# Fitting a minibinder to an HxlR family transcriptional regulator

The starting design is a helical minibinder of 78 residues that lays its third helix against an HxlR family transcriptional regulator from Actinomycetes.

Target sequence: MRDPVRRAMEICPIEVGVAVAGGDWKMTTVSKLAPGPLRFGELQREVGPVSAKTLTRQLRALETDGVVIRTVYAEVPPRVTYELTEAGMALADIADQLGSWGKKYVGDPADSELRSG

Starting binder: MKTLEEIFKKYLKDIPEKVAKAIAKEIRKVYKENKDDVEVVKTTLYDYMQAYGDFSDDDKLAEEFIKEVIEELKKLKQ

In silico complex, binder last:
Amino acid sequence: MRDPVRRAMEICPIEVGVAVAGGDWKMTTVSKLAPGPLRFGELQREVGPVSAKTLTRQLRALETDGVVIRTVYAEVPPRVTYELTEAGMALADIADQLGSWGKKYVGDPADSELRSG
Amino acid sequence: MKTLEEIFKKYLKDIPEKVAKAIAKEIRKVYKENKDDVEVVKTTLYDYMQAYGDFSDDDKLAEEFIKEVIEELKKLKQ
């Protein structure tokens, strides 16, 4: 667990969530891992126009925070996969809700034009 | 550096010789099977970089590594 995440609990449990989930591409990464394990290249393609440096940095933060597991298989040549922990799966559910909120938030003009009636 | 194995040893610190040879073989295979598409090679190299080396804070070093591999692949193709 990274220090900013640990310290956030001294303020409020919501701030723990913000500290873990905040950052470029983090919640998108969590969302794309929800269906199952992915290799780095597969994950980068799913997430979108994220640089390999940025994705690596965010994956390391997520790993340190217990959201993601990095598995290095003892094969020659090696295979490396990323997958969500139990905590990560719970965060993916929150990501789905956040996505639903976001879609409704920016899409509300269309819904407002569709009146019951 | 004249071989993929030597490039891997230069940039992927502490990589075992057997692993370096296996990665080199796979990278040559990927390059050939994908009609010399360098983007597929770059993706494959980033996959292996997740196991070996620590490039997380050095974009320039990672770019140099990938550039050297691709240049060597083009020389070794034919």

Binder helix 3 rests on the target's Phe40, Val80 and Tyr82. Together with helix 2, it also meets the target's loop of Val76, Pro77 and Pro78, while helix 4 reaches the target's Lys53. All structures and mutation effects here come from computer predictions, not measurements.

Each mutant is built on the baseline, the best design so far, and compared with it. Mutated residues always belong to the binder, and the partners they touch belong to the target.

## Helix 3 and its neighbors

Problem: Gln50 rests on Phe40 and Val80 and hydrogen-bonds to Tyr82, while Gly53, Asp54 and Glu63 have no steady partners. What do Q50N, G53D, D54A and E63D do together?

Solution: They are predicted to strengthen binding, and become the baseline. Asn50 hydrogen-bonds to Thr56 and Tyr82, and Ala54 makes a backbone hydrogen bond with Arg60. Asp53 pairs with Arg70 and Asp63 with Lys53, so acids probably suit this basic surface.

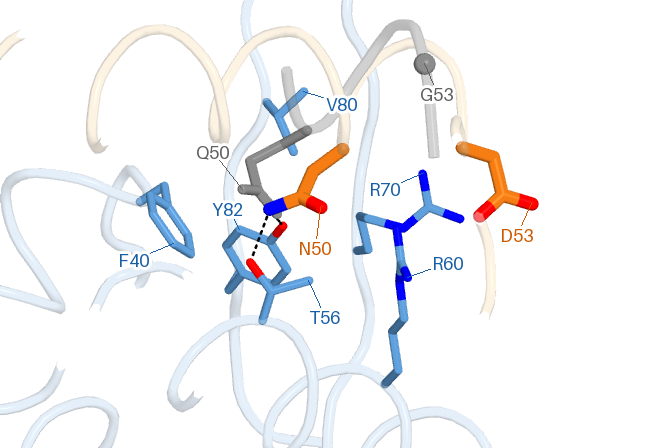
Q50N and G53D near Thr56, Arg70 and Tyr82, with old side chains gray, new ones orange and target residues blue. Throughout, dashed lines are the polar contacts of just the one model drawn; the text counts only contacts that most of the models share.

Problem: With Asn50 bonded to Thr56 and Tyr82, and Asp63 paired with Lys53, how do N50L and D63Q fare?

Solution: The pair is predicted to weaken binding. Leu50 trades side-chain hydrogen bonds for packing on Phe40, Thr56 and Arg60, and neutral Gln63 loses the salt bridge. Either could be responsible.

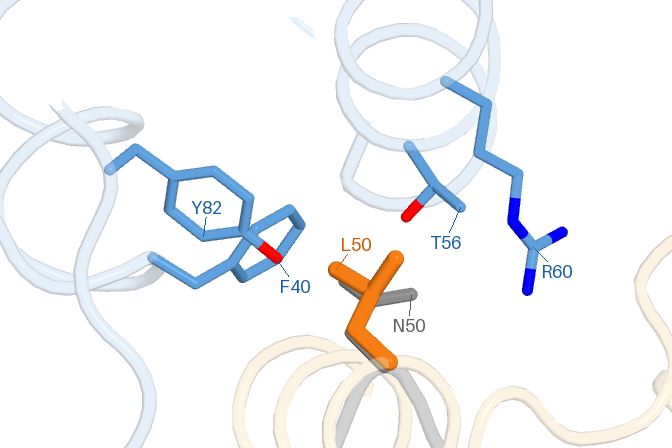
N50L beside the target's Phe40, Thr56, Arg60 and Tyr82.

Problem: Val19 touches Val76, Thr43 hydrogen-bonds to Gln44, Asp47 pairs with Arg39, and Phe55 grazes Arg60. What follows from V19A, T43A, D47P and F55L?

Solution: Binding is predicted to diminish sharply. The hydrogen bond and salt bridge disappear, and both alanines barely reach the target. Proline, lacking a backbone NH, may also distort helix 3.

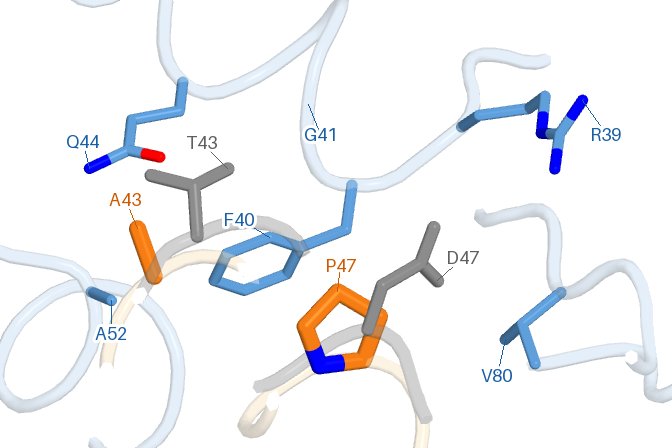
T43A and D47P near the target's Arg39, Phe40 and Gln44.

Problem: Lys18 brushes Val76, and Lys42 brushes Ala52. Do K18A and K42L matter?

Solution: They are predicted to be harmless but no help, so the baseline stands. Both contacts stay faint, suggesting that these lysines contribute little here.

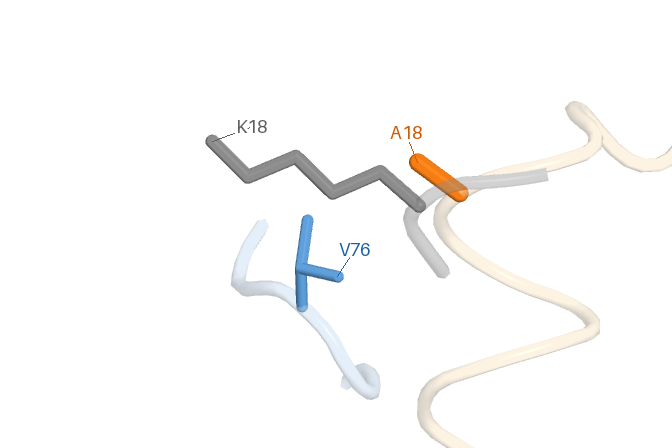
K18A beside the target's Val76.

Problem: Tyr46 lies across Phe40, Ala52, Lys53 and Thr56. Asn50 bonds to Thr56 and Tyr82, while Ile23 skims Pro77 and Phe55 skims Arg60. What about I23V, Y46E, N50L and F55H?

Solution: This mutant is predicted to destabilize the complex severely. It has no reliable docked position. Losing the broad aromatic face of Tyr46 is a plausible cause, though not an isolated one.

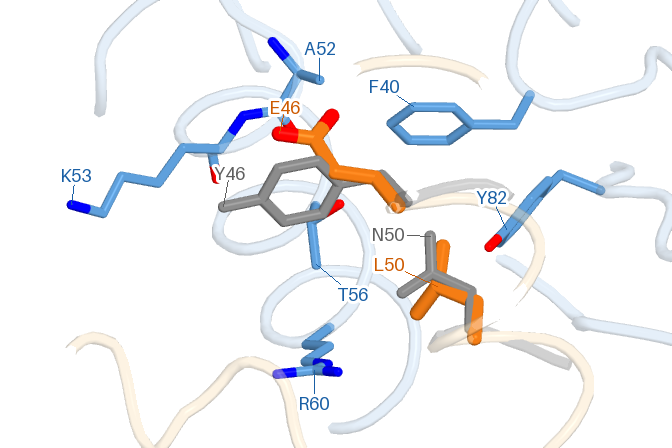
N50L and Y46E on the baseline's pose, near the target's Phe40, Lys53 and Thr56.

## Around the target's proline loop

Problem: Ala51 sits against Pro78 and Val19 against Val76, with Lys18 and Lys42 just reaching Val76 and Ala52. What is the effect of K18I, V19L, K42R and A51I?

Solution: They are predicted to be very harmful. Ile51 reaches Val80 as well as Pro78, but binder Asn50 loses its bond to Tyr82. The branched side chain may nudge helix 3 out of place.

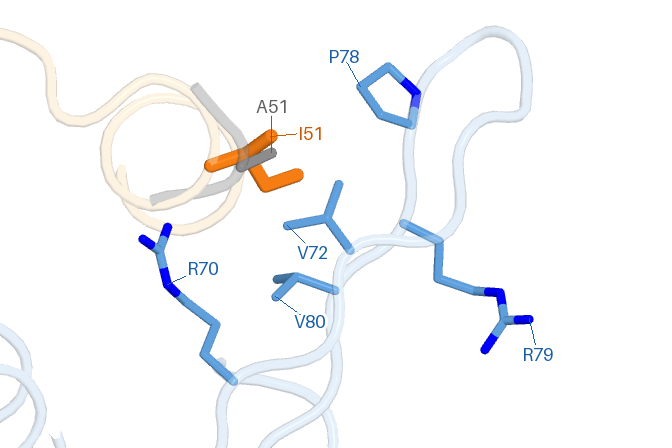
A51I near the target's Val72, Pro78 and Val80.

Problem: Val19 leans on Val76, and Ile23 hardly touches Pro77. How does the loop receive V19T and I23M?

Solution: These are predicted to boost binding and are carried forward. Thr19 makes only light contact, but Met23 settles on Pro77, as does binder Glu26. Methionine's long, flexible chain probably reaches the proline ring more easily.

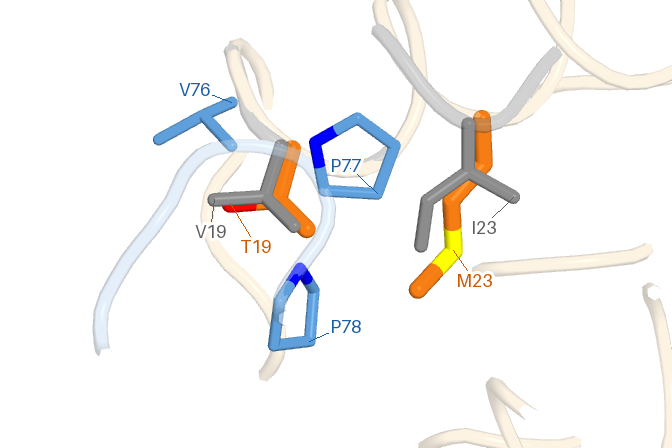
V19T and I23M beside the target's Val76, Pro77 and Pro78.

## The basic patch and the aromatic surface

Problem: Asp53 now only grazes Arg60 and Arg70, while Asp59 forms salt bridges with Lys53 and Arg57. What happens with D53Q and D59K?

Solution: Binding is predicted to weaken greatly. Gln53 rests on Arg70, but Lys59 finds no lasting partner. A positive charge facing lysine and arginine is likely repelled.

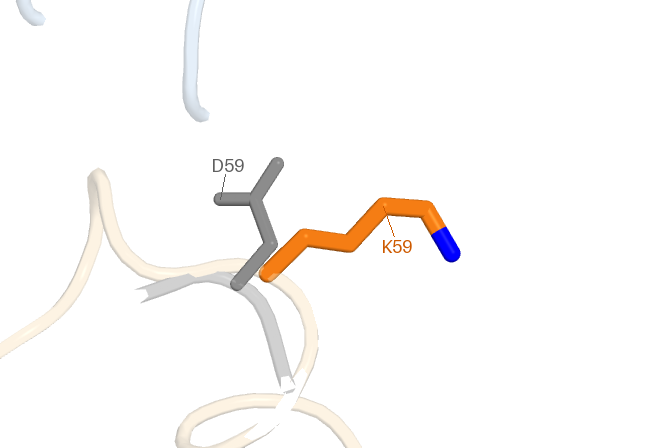
D59K, with the old binder laid onto the new pose and no target residue close enough to draw.

Problem: Glu26 lies on Pro77, and Asn50 bonds to Thr56 and Tyr82. Where do E26D and N50Y lead?

Solution: They are predicted to destabilize the complex badly, leaving no dependable binding arrangement. Tyrosine may be too bulky for the space around position 50, although the shorter Asp26 could contribute.

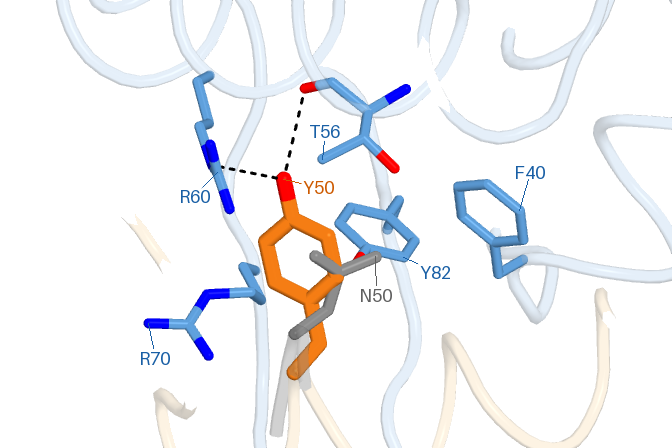
N50Y among the target's Phe40, Thr56, Arg60 and Tyr82.

Problem: Glu26 touches Pro77, Asp47 pairs with Arg39, Asp53 lightly meets Arg60 and Arg70, and Ala54 has its backbone bond with Arg60. How do E26F, D47E, D53S and A54L compare?

Solution: Binding is predicted to stay about the same, and the mutations are not kept. Phe26 still covers Pro77, and Glu47 keeps Arg39 while adding a bond to the Val80 backbone. Ser53 and Leu54 lose touch, so gains and losses may cancel.

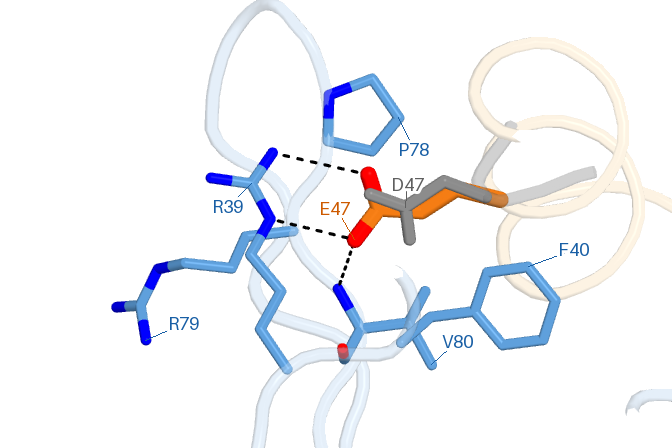
D47E near the target's Arg39, Phe40 and Val80.

Problem: Thr43 bonds to Gln44, Ala51 abuts Pro78, and Asp53 skims Arg60 and Arg70. What comes of T43Q, A51K and D53N?

Solution: The combination is predicted to be strongly harmful. No trustworthy pose emerges. A long, charged lysine may fit poorly against Pro78, but the other mutations could share the blame.

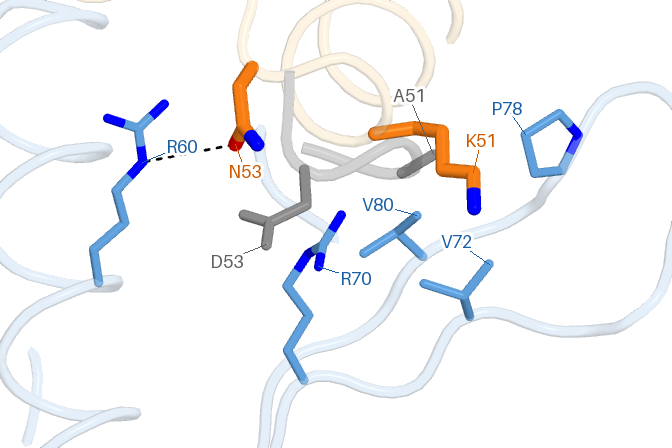
A51K and D53N near the target's Arg60, Arg70 and Pro78.

Problem: Glu26 meets Pro77, Asn50 bonds to Thr56 and Tyr82, Ser56 lies against Arg60, and Asp59 pairs with Lys53 and Arg57. What do E26I, N50Q, S56F and D59Q bring?

Solution: They are predicted to diminish binding greatly. Gln50 adds a hydrogen bond to Arg60, yet Gln59 cannot form salt bridges, and binder Asp63 loses Lys53 too. The lost charge pairing may outweigh the new bond.

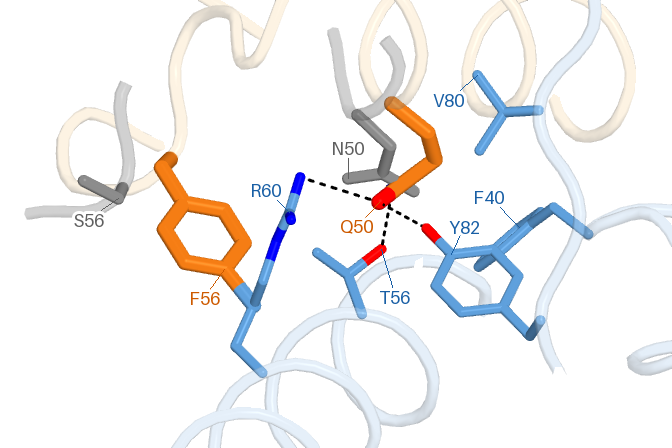
N50Q and S56F near the target's Thr56, Arg60 and Tyr82.

Problem: Met49 has no steady partner, Asn50 bonds to Thr56 and Tyr82, and Ser56 makes a backbone bond with Arg60. What results from M49I, N50L and S56P?

Solution: This mutant is predicted to stabilize the complex and becomes the baseline. Leu50 nestles against Phe40, Thr56, Val80 and Tyr82, a largely nonpolar surface. Ile49 and Pro56 only brush Arg60, which now pairs with binder Asp53. Earlier mutants with N50L also changed Asp63 or Tyr46, so leucine's value probably depends on its company.

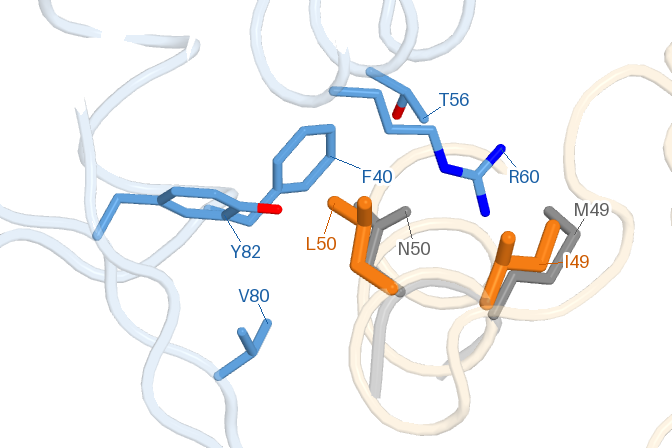
N50L and M49I near the target's Phe40, Arg60, Val80 and Tyr82.

Problem: Leu50 covers Phe40, Thr56, Val80 and Tyr82, Ala51 meets Pro78, Phe55 grazes Arg60, and Asp59 pairs with Arg57. How do L50I, A51S, F55L and D59E fare?

Solution: Binding is predicted to weaken markedly. Each new residue keeps its predecessor's partners, so the contacts do not explain the drop.

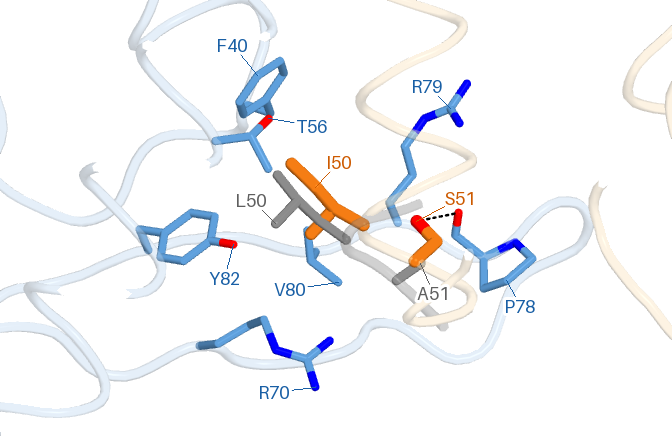
L50I and A51S near the target's Phe40, Pro78, Val80 and Tyr82.

Problem: Ala22 rests on Val76 and Pro77, Lys42 brushes Ala52, Ala51 touches Pro78, and Ala54 bonds to Arg60. What about A22K, K42I, A51L and A54F?

Solution: They are predicted to be very harmful. The binder finds no convincing placement, perhaps because larger side chains in place of the alanines prevent a close approach.

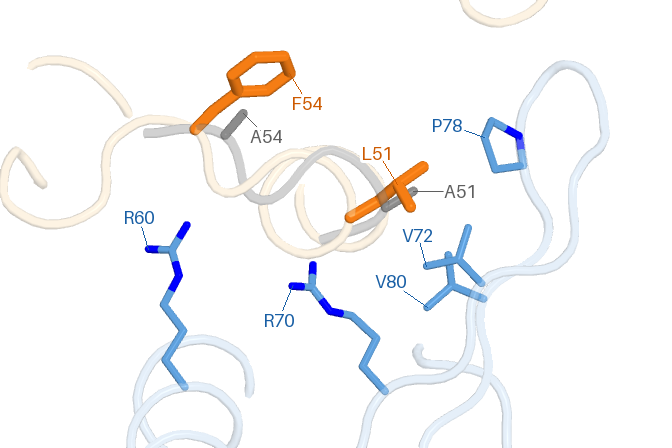
A51L and A54F near the target's Arg60, Arg70 and Pro78.

## Along helix 3 and out to the rim

Problem: Asp47 now barely reaches Phe40 and Val80, and Glu71 has no steady partner. What do D47G and E71D change?

Solution: They are predicted to be helpful, and the baseline adopts them. Gly47 keeps the same faint contacts and Asp71 makes none, so the reason is unclear. Removing an unpaired charge near nonpolar residues might help.

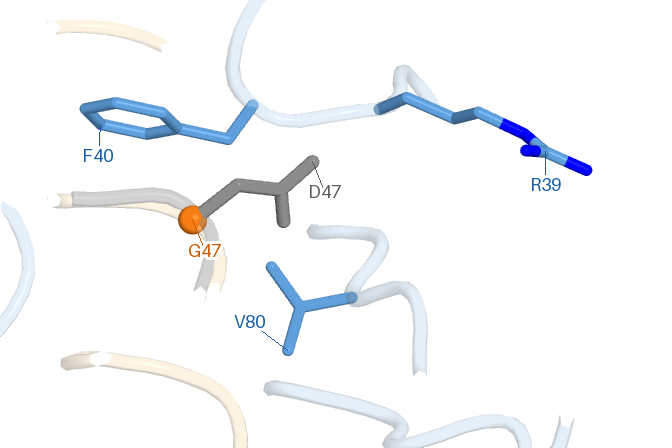
D47G near the target's Arg39, Phe40 and Val80.

Problem: Lys35 and Lys67 lack steady partners, and Lys42 skims Ala52. Does binding respond to K35G, K42E and K67D?

Solution: It is predicted to be essentially unchanged, so the baseline stays. No new contacts form, suggesting that extra negative charge does little without a partner.

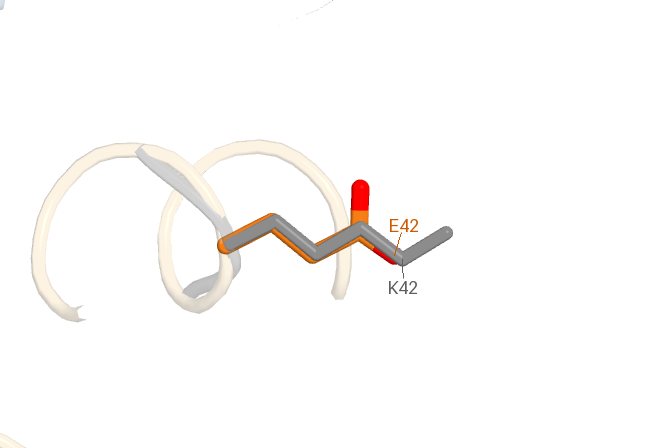
K42E, with no target residue close enough to draw.

Problem: Lys18 rests on Val76, Tyr46 spans Phe40, Ala52, Lys53 and Thr56, and Asp53 pairs with Arg60. What follows from K18L, Y46D and D53K?

Solution: The complex is predicted to be severely destabilized. No reliable pose remains, probably reflecting the lost aromatic ring, a lysine facing Arg60, or both.

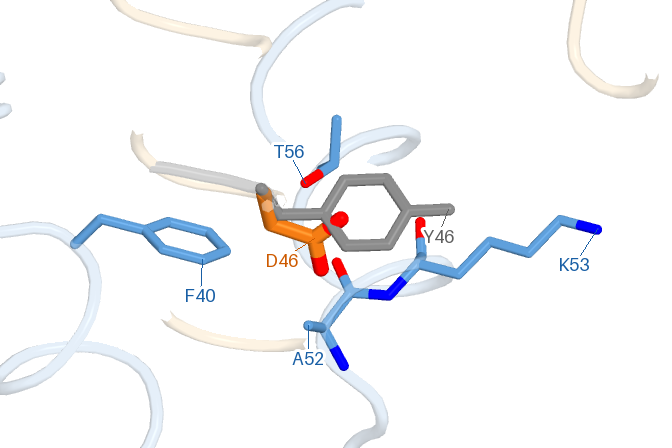
Y46D on the baseline's pose, near the target's Phe40, Ala52, Lys53 and Thr56.

## What the target wants

The best design is the mutant that introduced D47G and E71D. It also carries V19T, I23M, M49I, Q50L, G53D, D54A, S56P and E63D, and is predicted to bind far better than the start, with a confidently modelled interface.

Best binder: MKTLEEIFKKYLKDIPEKTAKAMAKEIRKVYKENKDDVEVVKTTLYGYILAYDAFPDDDKLADEFIKEVIDELKKLKQ

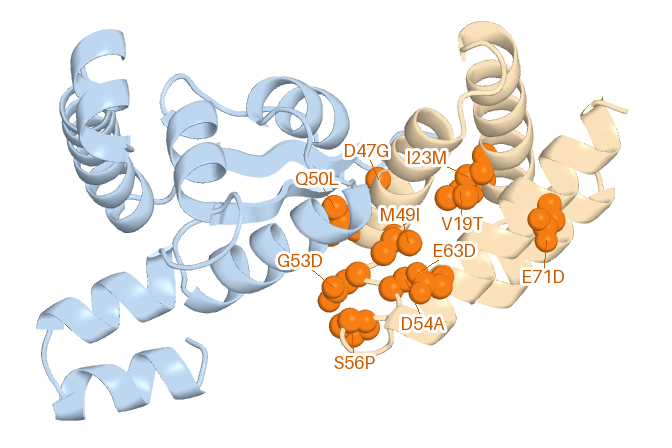
The whole complex, with the target pale blue, the binder pale orange and side chains that differ from the start as orange spheres.

Since mutations came in groups, the lessons for single positions are inferences. The predictions favor a center built on the binder's aromatic Tyr46 and medium-sized Leu50, covering the target's Phe40 and Thr56, with Thr43 hydrogen-bonding to the target's Gln44. Position 47 can do without a side chain.

Against the target's proline loop, they favor small alanines at binder positions 22 and 51, a flexible methionine at 23, and the tyrosines at 48 and 52. Aspartates at 53, 59 and 63 suit the target's basic patch around Lys53 and Arg60.

They disfavor acids at binder position 46, tyrosine at 50 and lysine at 53. Every mutant that replaces Ala51 or Asp59 is also predicted to bind much more weakly, so both are best left in place.